# Fitting a nanobody to a carrier domain

A protein surface that mixes oily and charged side chains poses two problems at once: a binder gains by shielding the oily groups from water, but pays for any charge it buries without a partner. The target here, a carrier domain-containing protein, has such a surface.

Target sequence: MESSPQVIQGQAAPSGAPASLVQEVSALWAEHFGCEVGAGDDFFALGGNSMAGIKIIERVEQDYGVRLSVRDFYLAQTPTRVAELIEQGRSGT

Starting nanobody: DVQLQESGGGLVQAGGSLRLSCAASGSISSFDLMGWWRQAPGKEREFVARILNRTDIVLADSVKGRFTISIDSAENTLALQMNRLKPEDTAVYYCFALDDDFYWGQGTQVTVSS

The two are predicted to dock like this:
Amino acid sequence: MESSPQVIQGQAAPSGAPASLVQEVSALWAEHFGCEVGAGDDFFALGGNSMAGIKIIERVEQDYGVRLSVRDFYLAQTPTRVAELIEQGRSGT
Amino acid sequence: DVQLQESGGGLVQAGGSLRLSCAASGSISSFDLMGWWRQAPGKEREFVARILNRTDIVLADSVKGRFTISIDSAENTLALQMNRLKPEDTAVYYCFALDDDFYWGQGTQVTVSS
Repeated sequence: MESSPQVIQGQAAPSGAPASLVQEVSALWAEHFGCEVGAGDDFFALGGNSMAGIKIIERVEQDYGVRLSVRDFYLAQTPTRVAELIEQGRSGT
Repeated sequence: DVQLQESGGGLVQAGGSLRLSCAASGSISSFDLMGWWRQAPGKEREFVARILNRTDIVLADSVKGRFTISIDSAENTLALQMNRLKPEDTAVYYCFALDDDFYWGQGTQVTVSS
């Protein structure tokens, strides 16, 4: 089936992750923490710990087929950056 | 197998100060992320502060303006300077650090009496 046109006028080149993926990661974090989670909320400020991070990494692998390293996950800090890691892992780059 | 060891805890009067230190068995410069958590009796663990890439600092709102986090490369320690302490700061304080894995210390007790 035909994919979208390749013309990009007046837009920055695509980078990062789709907004829907950012929302999905935020919701996954919200489920874990039991509170609302914004796309820019810091994992540690929300109360994240080493076990929370491991569980989220496992859930991401289950849901998206991408195994995030412990280092990359904890350095990402926010749902937006985690979503970017997932997108990069899905694209094979 | 990195070992983290906290020190500097103790009993202090409200309004006082304490400086916590966290020593690592390896070079502290190998950690991209370090910080502090605390847990009061019967409560869930609460984030206190972290430093990322030795320059990017986040503090919990409850301690902002009172606590300072820093790395002392010469002493090979992570420090938490705690000023204007309140009884609600009473907790066990845990150092944490990340390289390829996440490490936690054993904790140091801080007790603030009114």

Every structure and binding effect described here comes from computation, not measurement. Residues are numbered sequentially along each chain, with no antibody scheme. Each round makes replacements in the parent sequence, the best nanobody so far. The first parent has no reliably modelled position on the target.

## The binding loops

Q: Round 1 makes D32F and L33F in CDR1 and F102W in CDR3. How does it compare with the parent?

A: It ranks worse and is dropped. The larger aromatic side chains offer more surface to bury, but neither sequence docks convincingly, so contacts cannot explain the difference.

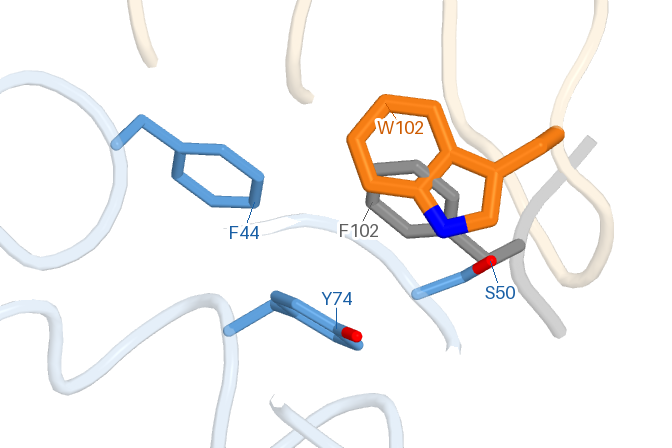
F102W near target Phe44, Ser50 and Tyr74, with the old side chain gray, the new one orange and target residues blue. Dashes in these pictures mark polar contacts in a single prediction; the text follows the consensus of the predictions, so the two can differ.

Q: What follows in round 2 from D32I in CDR1 with F96V and L98Y in CDR3?

A: Predicted binding is reduced, and the parent stays. The set removes a charge and shifts a ring from position 96 to 98, again without a dependable pose to interpret.

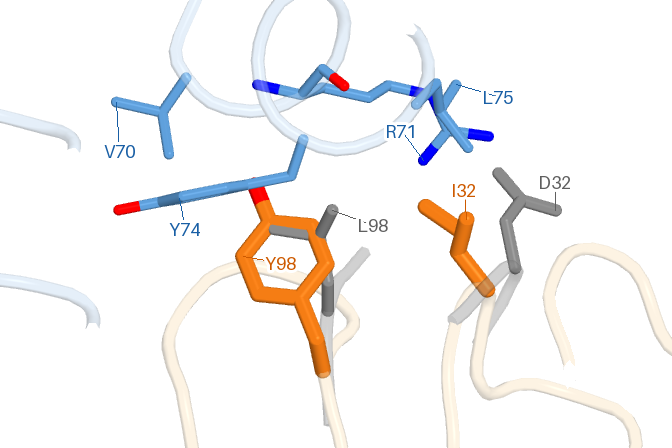
L98Y and D32I near target Val70, Arg71, Tyr74 and Leu75.

Q: Round 3 combines D32W with the CDR3 replacements D99E and D101F. What happens?

A: Computed binding goes down, so none is kept. Two acids become aromatic and a third is lengthened, but the nanobody's placement remains uncertain.

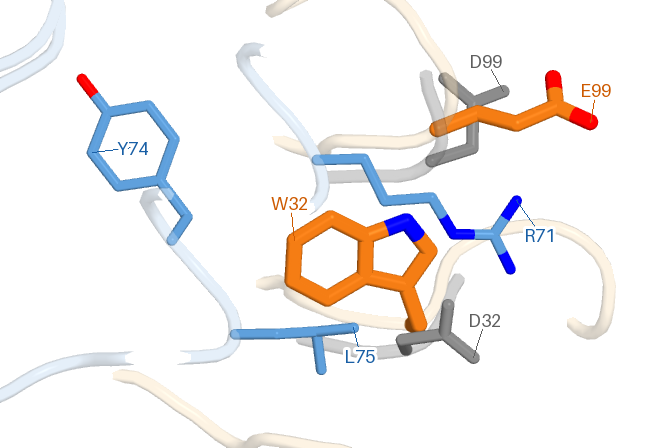
D32W and D99E near target Arg71, Tyr74 and Leu75.

Q: How does round 4 fare with L33I, L98F and, in CDR2, L52I?

A: It ranks better and becomes the parent sequence. A credible pose appears: binder Ile33 lies against target Phe44, Tyr74 and Leu75, Ile52 against Gln77, and Phe98 across Val70, Arg71 and Tyr74. Nonpolar side chains plausibly suit this largely helical, oily patch, though the three replacements share the credit.

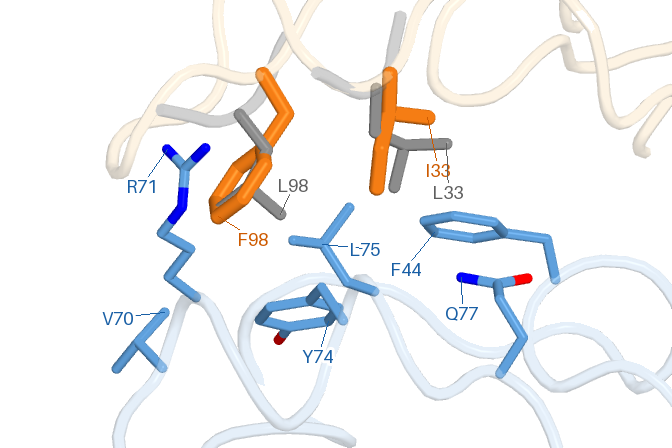
L33I and L98F with target Phe44, Val70, Arg71, Tyr74, Leu75 and Gln77.

## Around target Phe44 and Asp42

Q: Round 5 tries I33P, V58L in CDR2 and D100L in CDR3. What is the result?

A: Predicted affinity is much lower, and the parent stands. The pose becomes unreliable. In the parent, Ile33 covers the oily patch, Val58 touches target Asp42, and Asp100 grazes target Val70 and Arg71. Proline may cover less or bend the loop, but any of the three could be responsible.

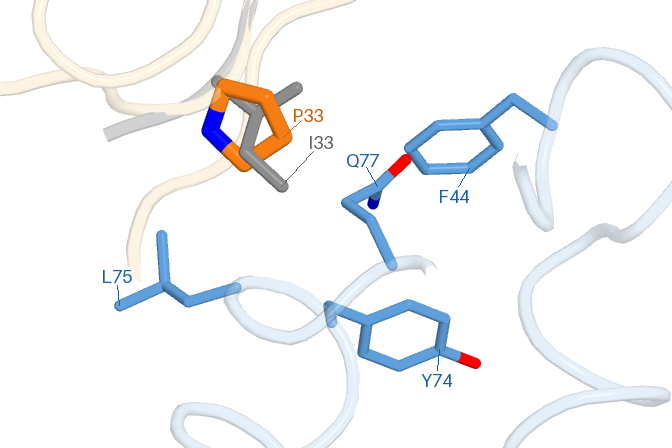
I33P, laid onto the parent's pose, near target Phe44, Tyr74, Leu75 and Gln77.

Q: What do R50H and I52G in CDR2, together with F102R, do in round 6?

A: The variant ranks far worse and is discarded. No clear pose survives. Binder Arg50 had a salt bridge to target Asp42, packing with Phe44 and Gln77, and a hydrogen bond to Gln77; histidine is shorter and mostly neutral. Glycine removes the side chain that met target Gln77, while Arg102 puts charge where a ring met target Phe44, Ser50 and Tyr74.

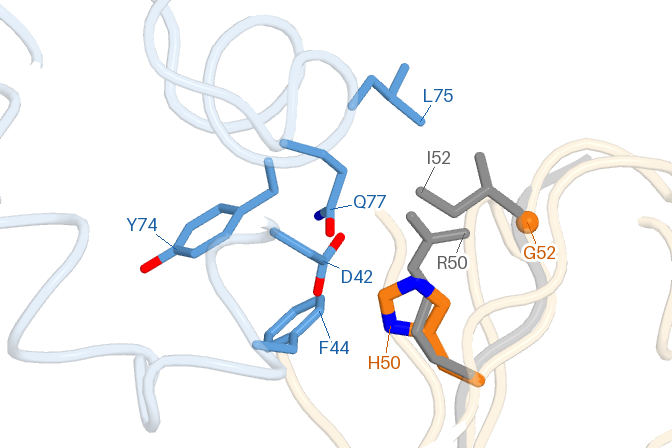
R50H and I52G, laid onto the parent's pose, near target Asp42, Phe44, Tyr74, Leu75 and Gln77.

Q: Round 7 pairs I33P with V58D. How does it rank?

A: Far worse, leaving the parent in place. The model cannot settle on a pose. Besides changing Ile33 on the oily patch, the pair puts an acid where Val58 met target Asp42, which could cause repulsion. Proline is shared with round 5 but is not tested alone.

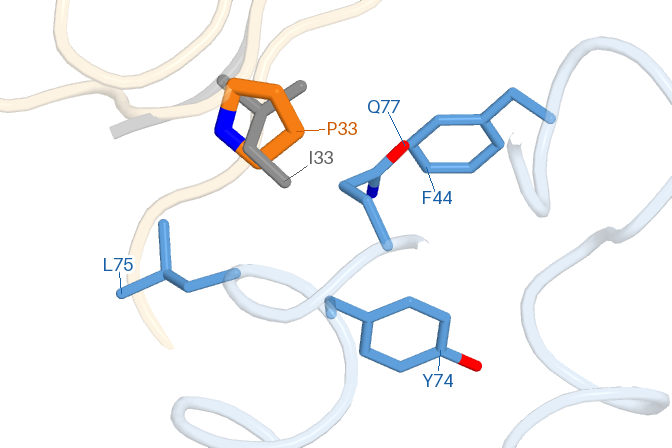
I33P, overlaid on the parent's pose, beside target Phe44, Tyr74, Leu75 and Gln77.

Q: Round 8 brings I33F, V58L and F98L. Where does computed binding go?

A: Sharply down, and the set is rejected. Docking is again uncertain. Ile33 and Phe98 had flanked target Tyr74, with Val58 at target Asp42. All three positions stay nonpolar, which suggests that shape matters as well as oiliness.

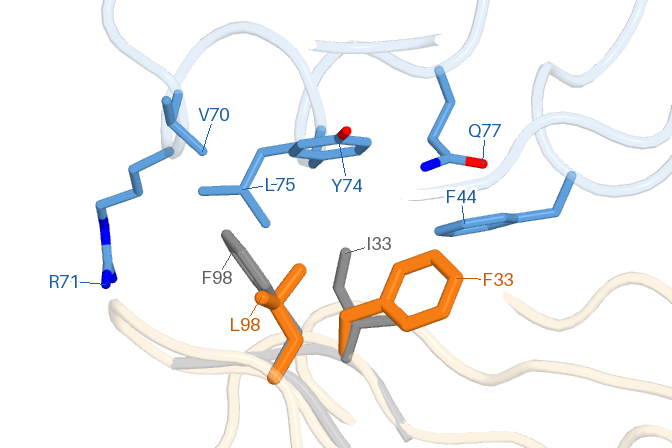
I33F and F98L, laid onto the parent's pose, near target Phe44, Val70, Arg71, Tyr74, Leu75 and Gln77.

## Around target Arg71 and Leu75

Q: What comes of D32P and F96L in round 9?

A: Predicted binding is greatly improved, and both are carried forward. Binder Asp32 had a salt bridge to target Arg71; Pro32 instead rests on target Leu75. Leu96 loses the faint touch that Phe96 made on target Phe44. Binder Asp99 and Asp100 now pair with Arg71, and framework Trp37 leaves target Gly47 for Phe44, which Ile33 no longer reaches. Proline may stiffen CDR1 while freeing Arg71 for CDR3, though F96L could also contribute.

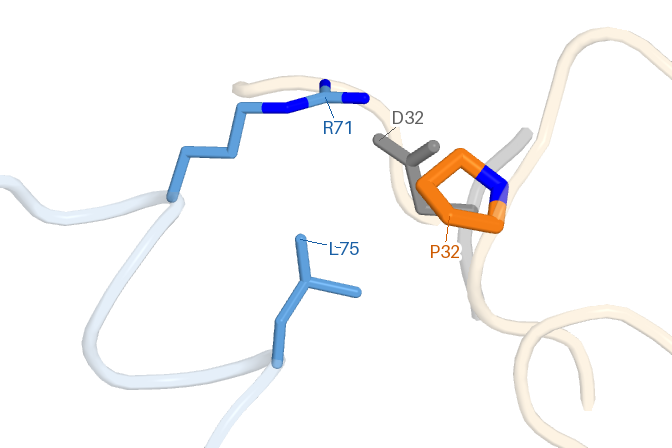
D32P with target Arg71 and Leu75.

Q: Round 10 introduces F31L and I33L in CDR1, plus D100E. How does it do?

A: Predicted affinity is higher, making this the new parent. Binder Leu33 keeps target Leu75 and trades Tyr74 for Phe44. Glu100 retains the salt bridge to target Arg71 and also packs along it, perhaps thanks to its extra carbon. Position 31 makes no lasting contact before or after. Binder Ile52 gains Leu75, while Arg50 loses its hydrogen bond to target Gln77.

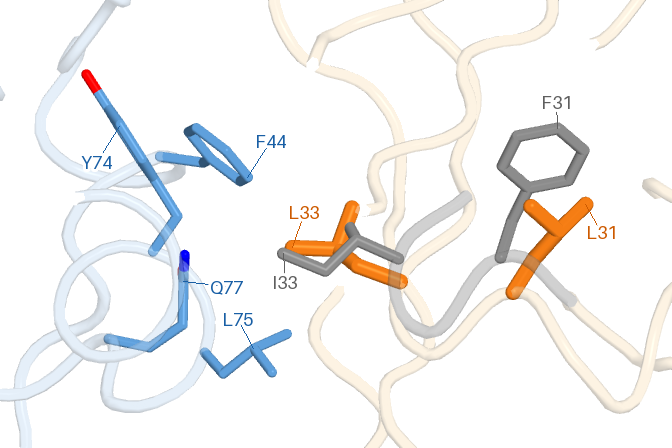
I33L and F31L with target Phe44, Tyr74, Leu75 and Gln77.

Q: In round 11, P32M accompanies F98M. What is the effect?

A: Computed binding falls steeply, so the parent is retained. Met32 still meets target Leu75, but Met98 reaches only Tyr74, whereas Phe98 spanned Val70, Arg71, Tyr74 and Leu75. Target Arg71 also loses its bridge to binder Asp99 and its packing with Glu100. A flexible chain seems a poor substitute for the broad ring.

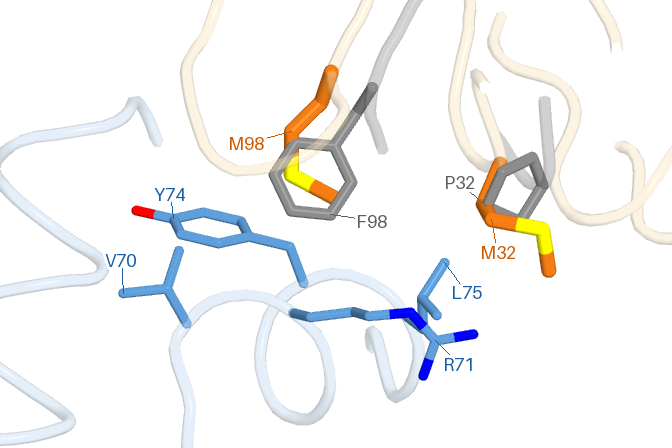
F98M and P32M with target Val70, Arg71, Tyr74 and Leu75.

## Binder positions 50 and 98 and their neighbors

Q: Round 12 tests L33F, R50A and F98L. How does it compare?

A: It ranks much worse and is set aside. No trustworthy pose remains. Alanine cannot replace Arg50's bridge to target Asp42, Phe33 adds bulk where leucine met target Phe44 and Leu75, and Leu98 removes the ring beside target Tyr74. Their separate costs are unknown.

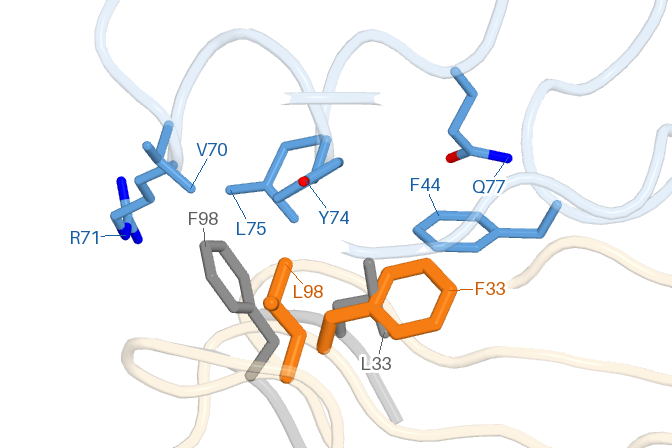
F98L and L33F near target Phe44, Val70, Arg71, Tyr74, Leu75 and Gln77.

Q: What about L33W, R50K and D99I in round 13?

A: Predicted binding is heavily reduced, and the parent stays. The pose is unresolved. Lysine keeps the charge that paired with target Asp42 but lacks arginine's flat tip. Tryptophan may crowd target Phe44 and Leu75, and Ile99 cannot form Asp99's bridge to target Arg71.

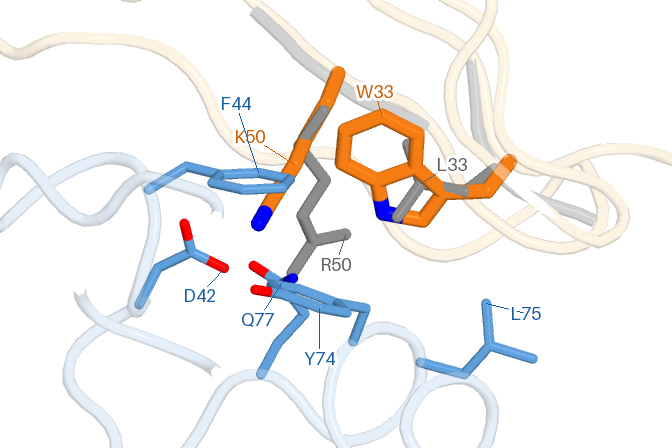
R50K and L33W, laid onto the parent's pose, near target Asp42, Phe44, Tyr74, Leu75 and Gln77.

Q: Round 14 makes P32I, I52V and F98T. What results?

A: Predicted affinity is far lower, and none is adopted. The nanobody shifts. Position 32 moves from target Leu75 to Arg71, Val52 keeps Leu75 but loses Gln77, and Thr98 touches only Phe44 and Tyr74. Binder Leu33 loses its packing, and binder Phe47 leaves target Phe44. New hydrogen bonds, from binder Trp37 to target Asp42 and binder Arg50 to the target's Leu75 backbone, apparently cannot compensate.

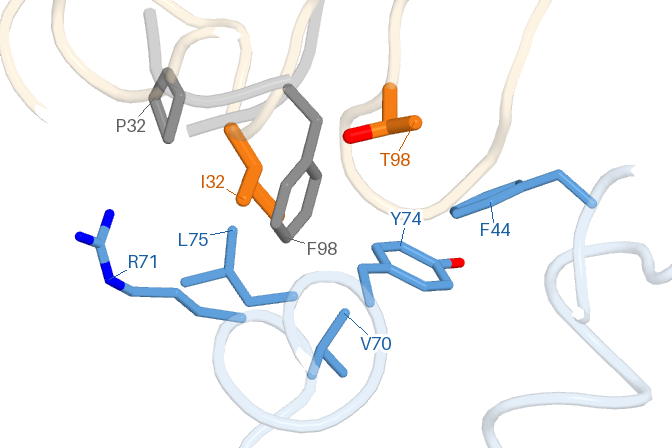
F98T and P32I with target Phe44, Val70, Arg71, Tyr74 and Leu75.

Q: How do R50P, D99T and E100A fare in round 15?

A: Computed binding drops a long way, and the parent is kept. The variant has no convincing pose. It removes the binder charges that paired with target Asp42 and Arg71, a likely cause, although proline could also distort the strand at position 50.

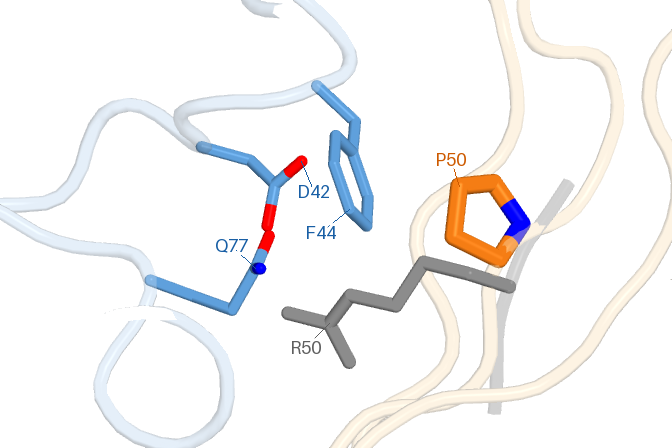
R50P, laid onto the parent's pose, near target Asp42, Phe44 and Gln77.

## Binder positions 32 and 102

Q: Round 16 combines P32D, L33I and F102E. What happens?

A: It ranks far worse and is not kept. Asp32 trades target Leu75 for a bridge to Arg71, and Ile33 trades Phe44 for Tyr74. Glu102 hydrogen-bonds to target Ser50 but gives up the ring's packing on Phe44 and Tyr74. Binder Arg50 regains its hydrogen bond to target Gln77, yet binder Phe98 and Asp99 lose Arg71, and Asp56 loses its bridge to target Arg81.

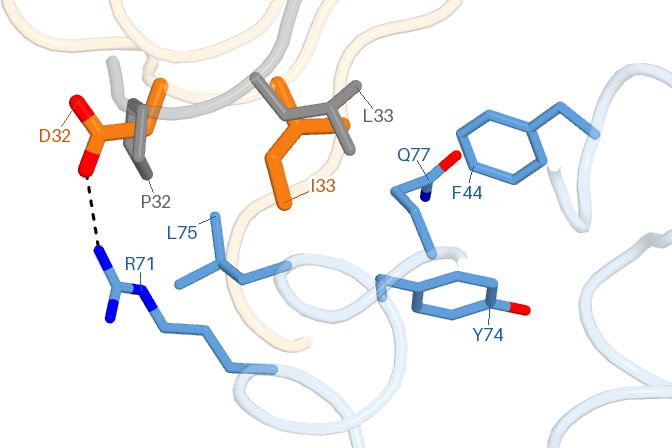
L33I and P32D with target Phe44, Arg71, Tyr74, Leu75 and Gln77.

Q: Round 17 takes P32D and F102E with T55E in CDR2. What is the outcome?

A: Predicted binding is reduced, so the parent holds. Asp32 bridges to target Arg71 while still touching Leu75. Glu102 packs against and hydrogen-bonds to target Tyr74 but loses Phe44 and Ser50. Position 55 has no stable contact either way. Binder Leu33 leaves Leu75, and Arg71 loses Asp99's bridge and Glu100's packing.

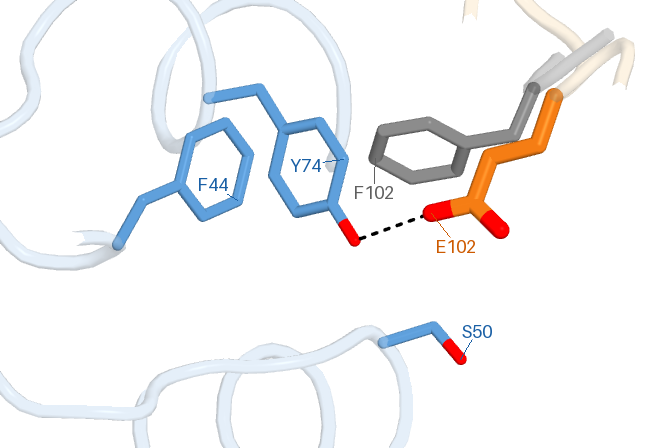
F102E with target Phe44, Ser50 and Tyr74.

Q: What do P32D and L33I alone do in round 18?

A: Computed binding goes down, and the pair is dropped. Ile33 adds target Tyr74 to its contacts, while Asp32 leaves Leu75 for Arg71, which again loses Asp99's bridge and Glu100's packing. Asp32 may compete with those acids. Round 16 differs only by F102E and falls further, suggesting that the ring at 102 helps in this background.

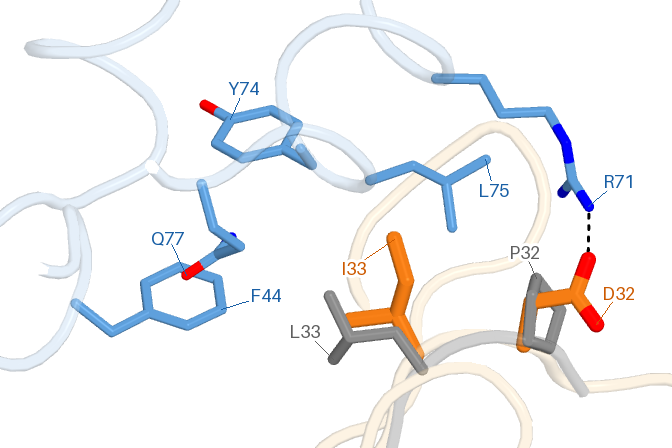
L33I and P32D beside target Phe44, Arg71, Tyr74, Leu75 and Gln77.

## The whole interface

The best design is the parent from round 10: DVQLQESGGGLVQAGGSLRLSCAASGSISSLPLMGWWRQAPGKEREFVARIINRTDIVLADSVKGRFTISIDSAENTLALQMNRLKPEDTAVYYCLAFDEDFYWGQGTQVTVSS

It carries F31L, D32P, L52I, F96L, L98F and D100E, with position 33 back at leucine. It ranks far better than the start, and its predicted interface is moderately confident.

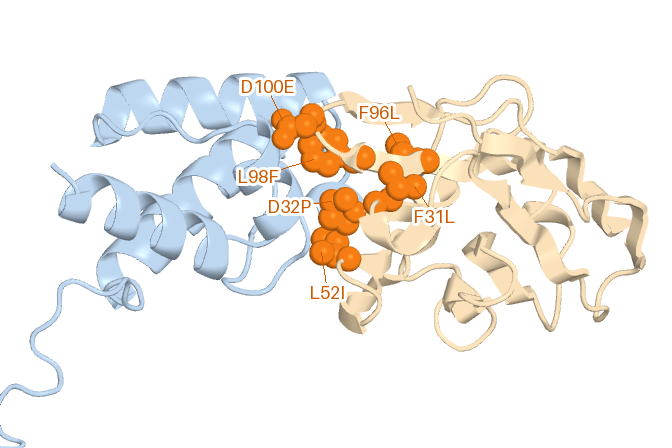
The final complex, with the target pale blue, the binder pale orange and side chains that differ from the start as orange spheres.

The predictions favor close nonpolar cover over target Phe44, Tyr74 and Leu75. On the binder, that means phenylalanine at 98 and 102, compact Pro32, medium aliphatic side chains at 33 and 52, and framework Trp37 and Phe47 against Phe44. Around this core they favor matched charges: binder Arg50 with target Asp42, which Val58 also touches; binder Asp99 and Glu100 with target Arg71; and binder Asp56 with target Arg81.

They disfavor an acid at 32, proline or large rings at 33, smaller side chains at 98, charge at 102, and replacing Arg50 or removing the acids at 99 and 100. Because these replacements come in groups, the overall pattern is firmer than the verdict on any single residue.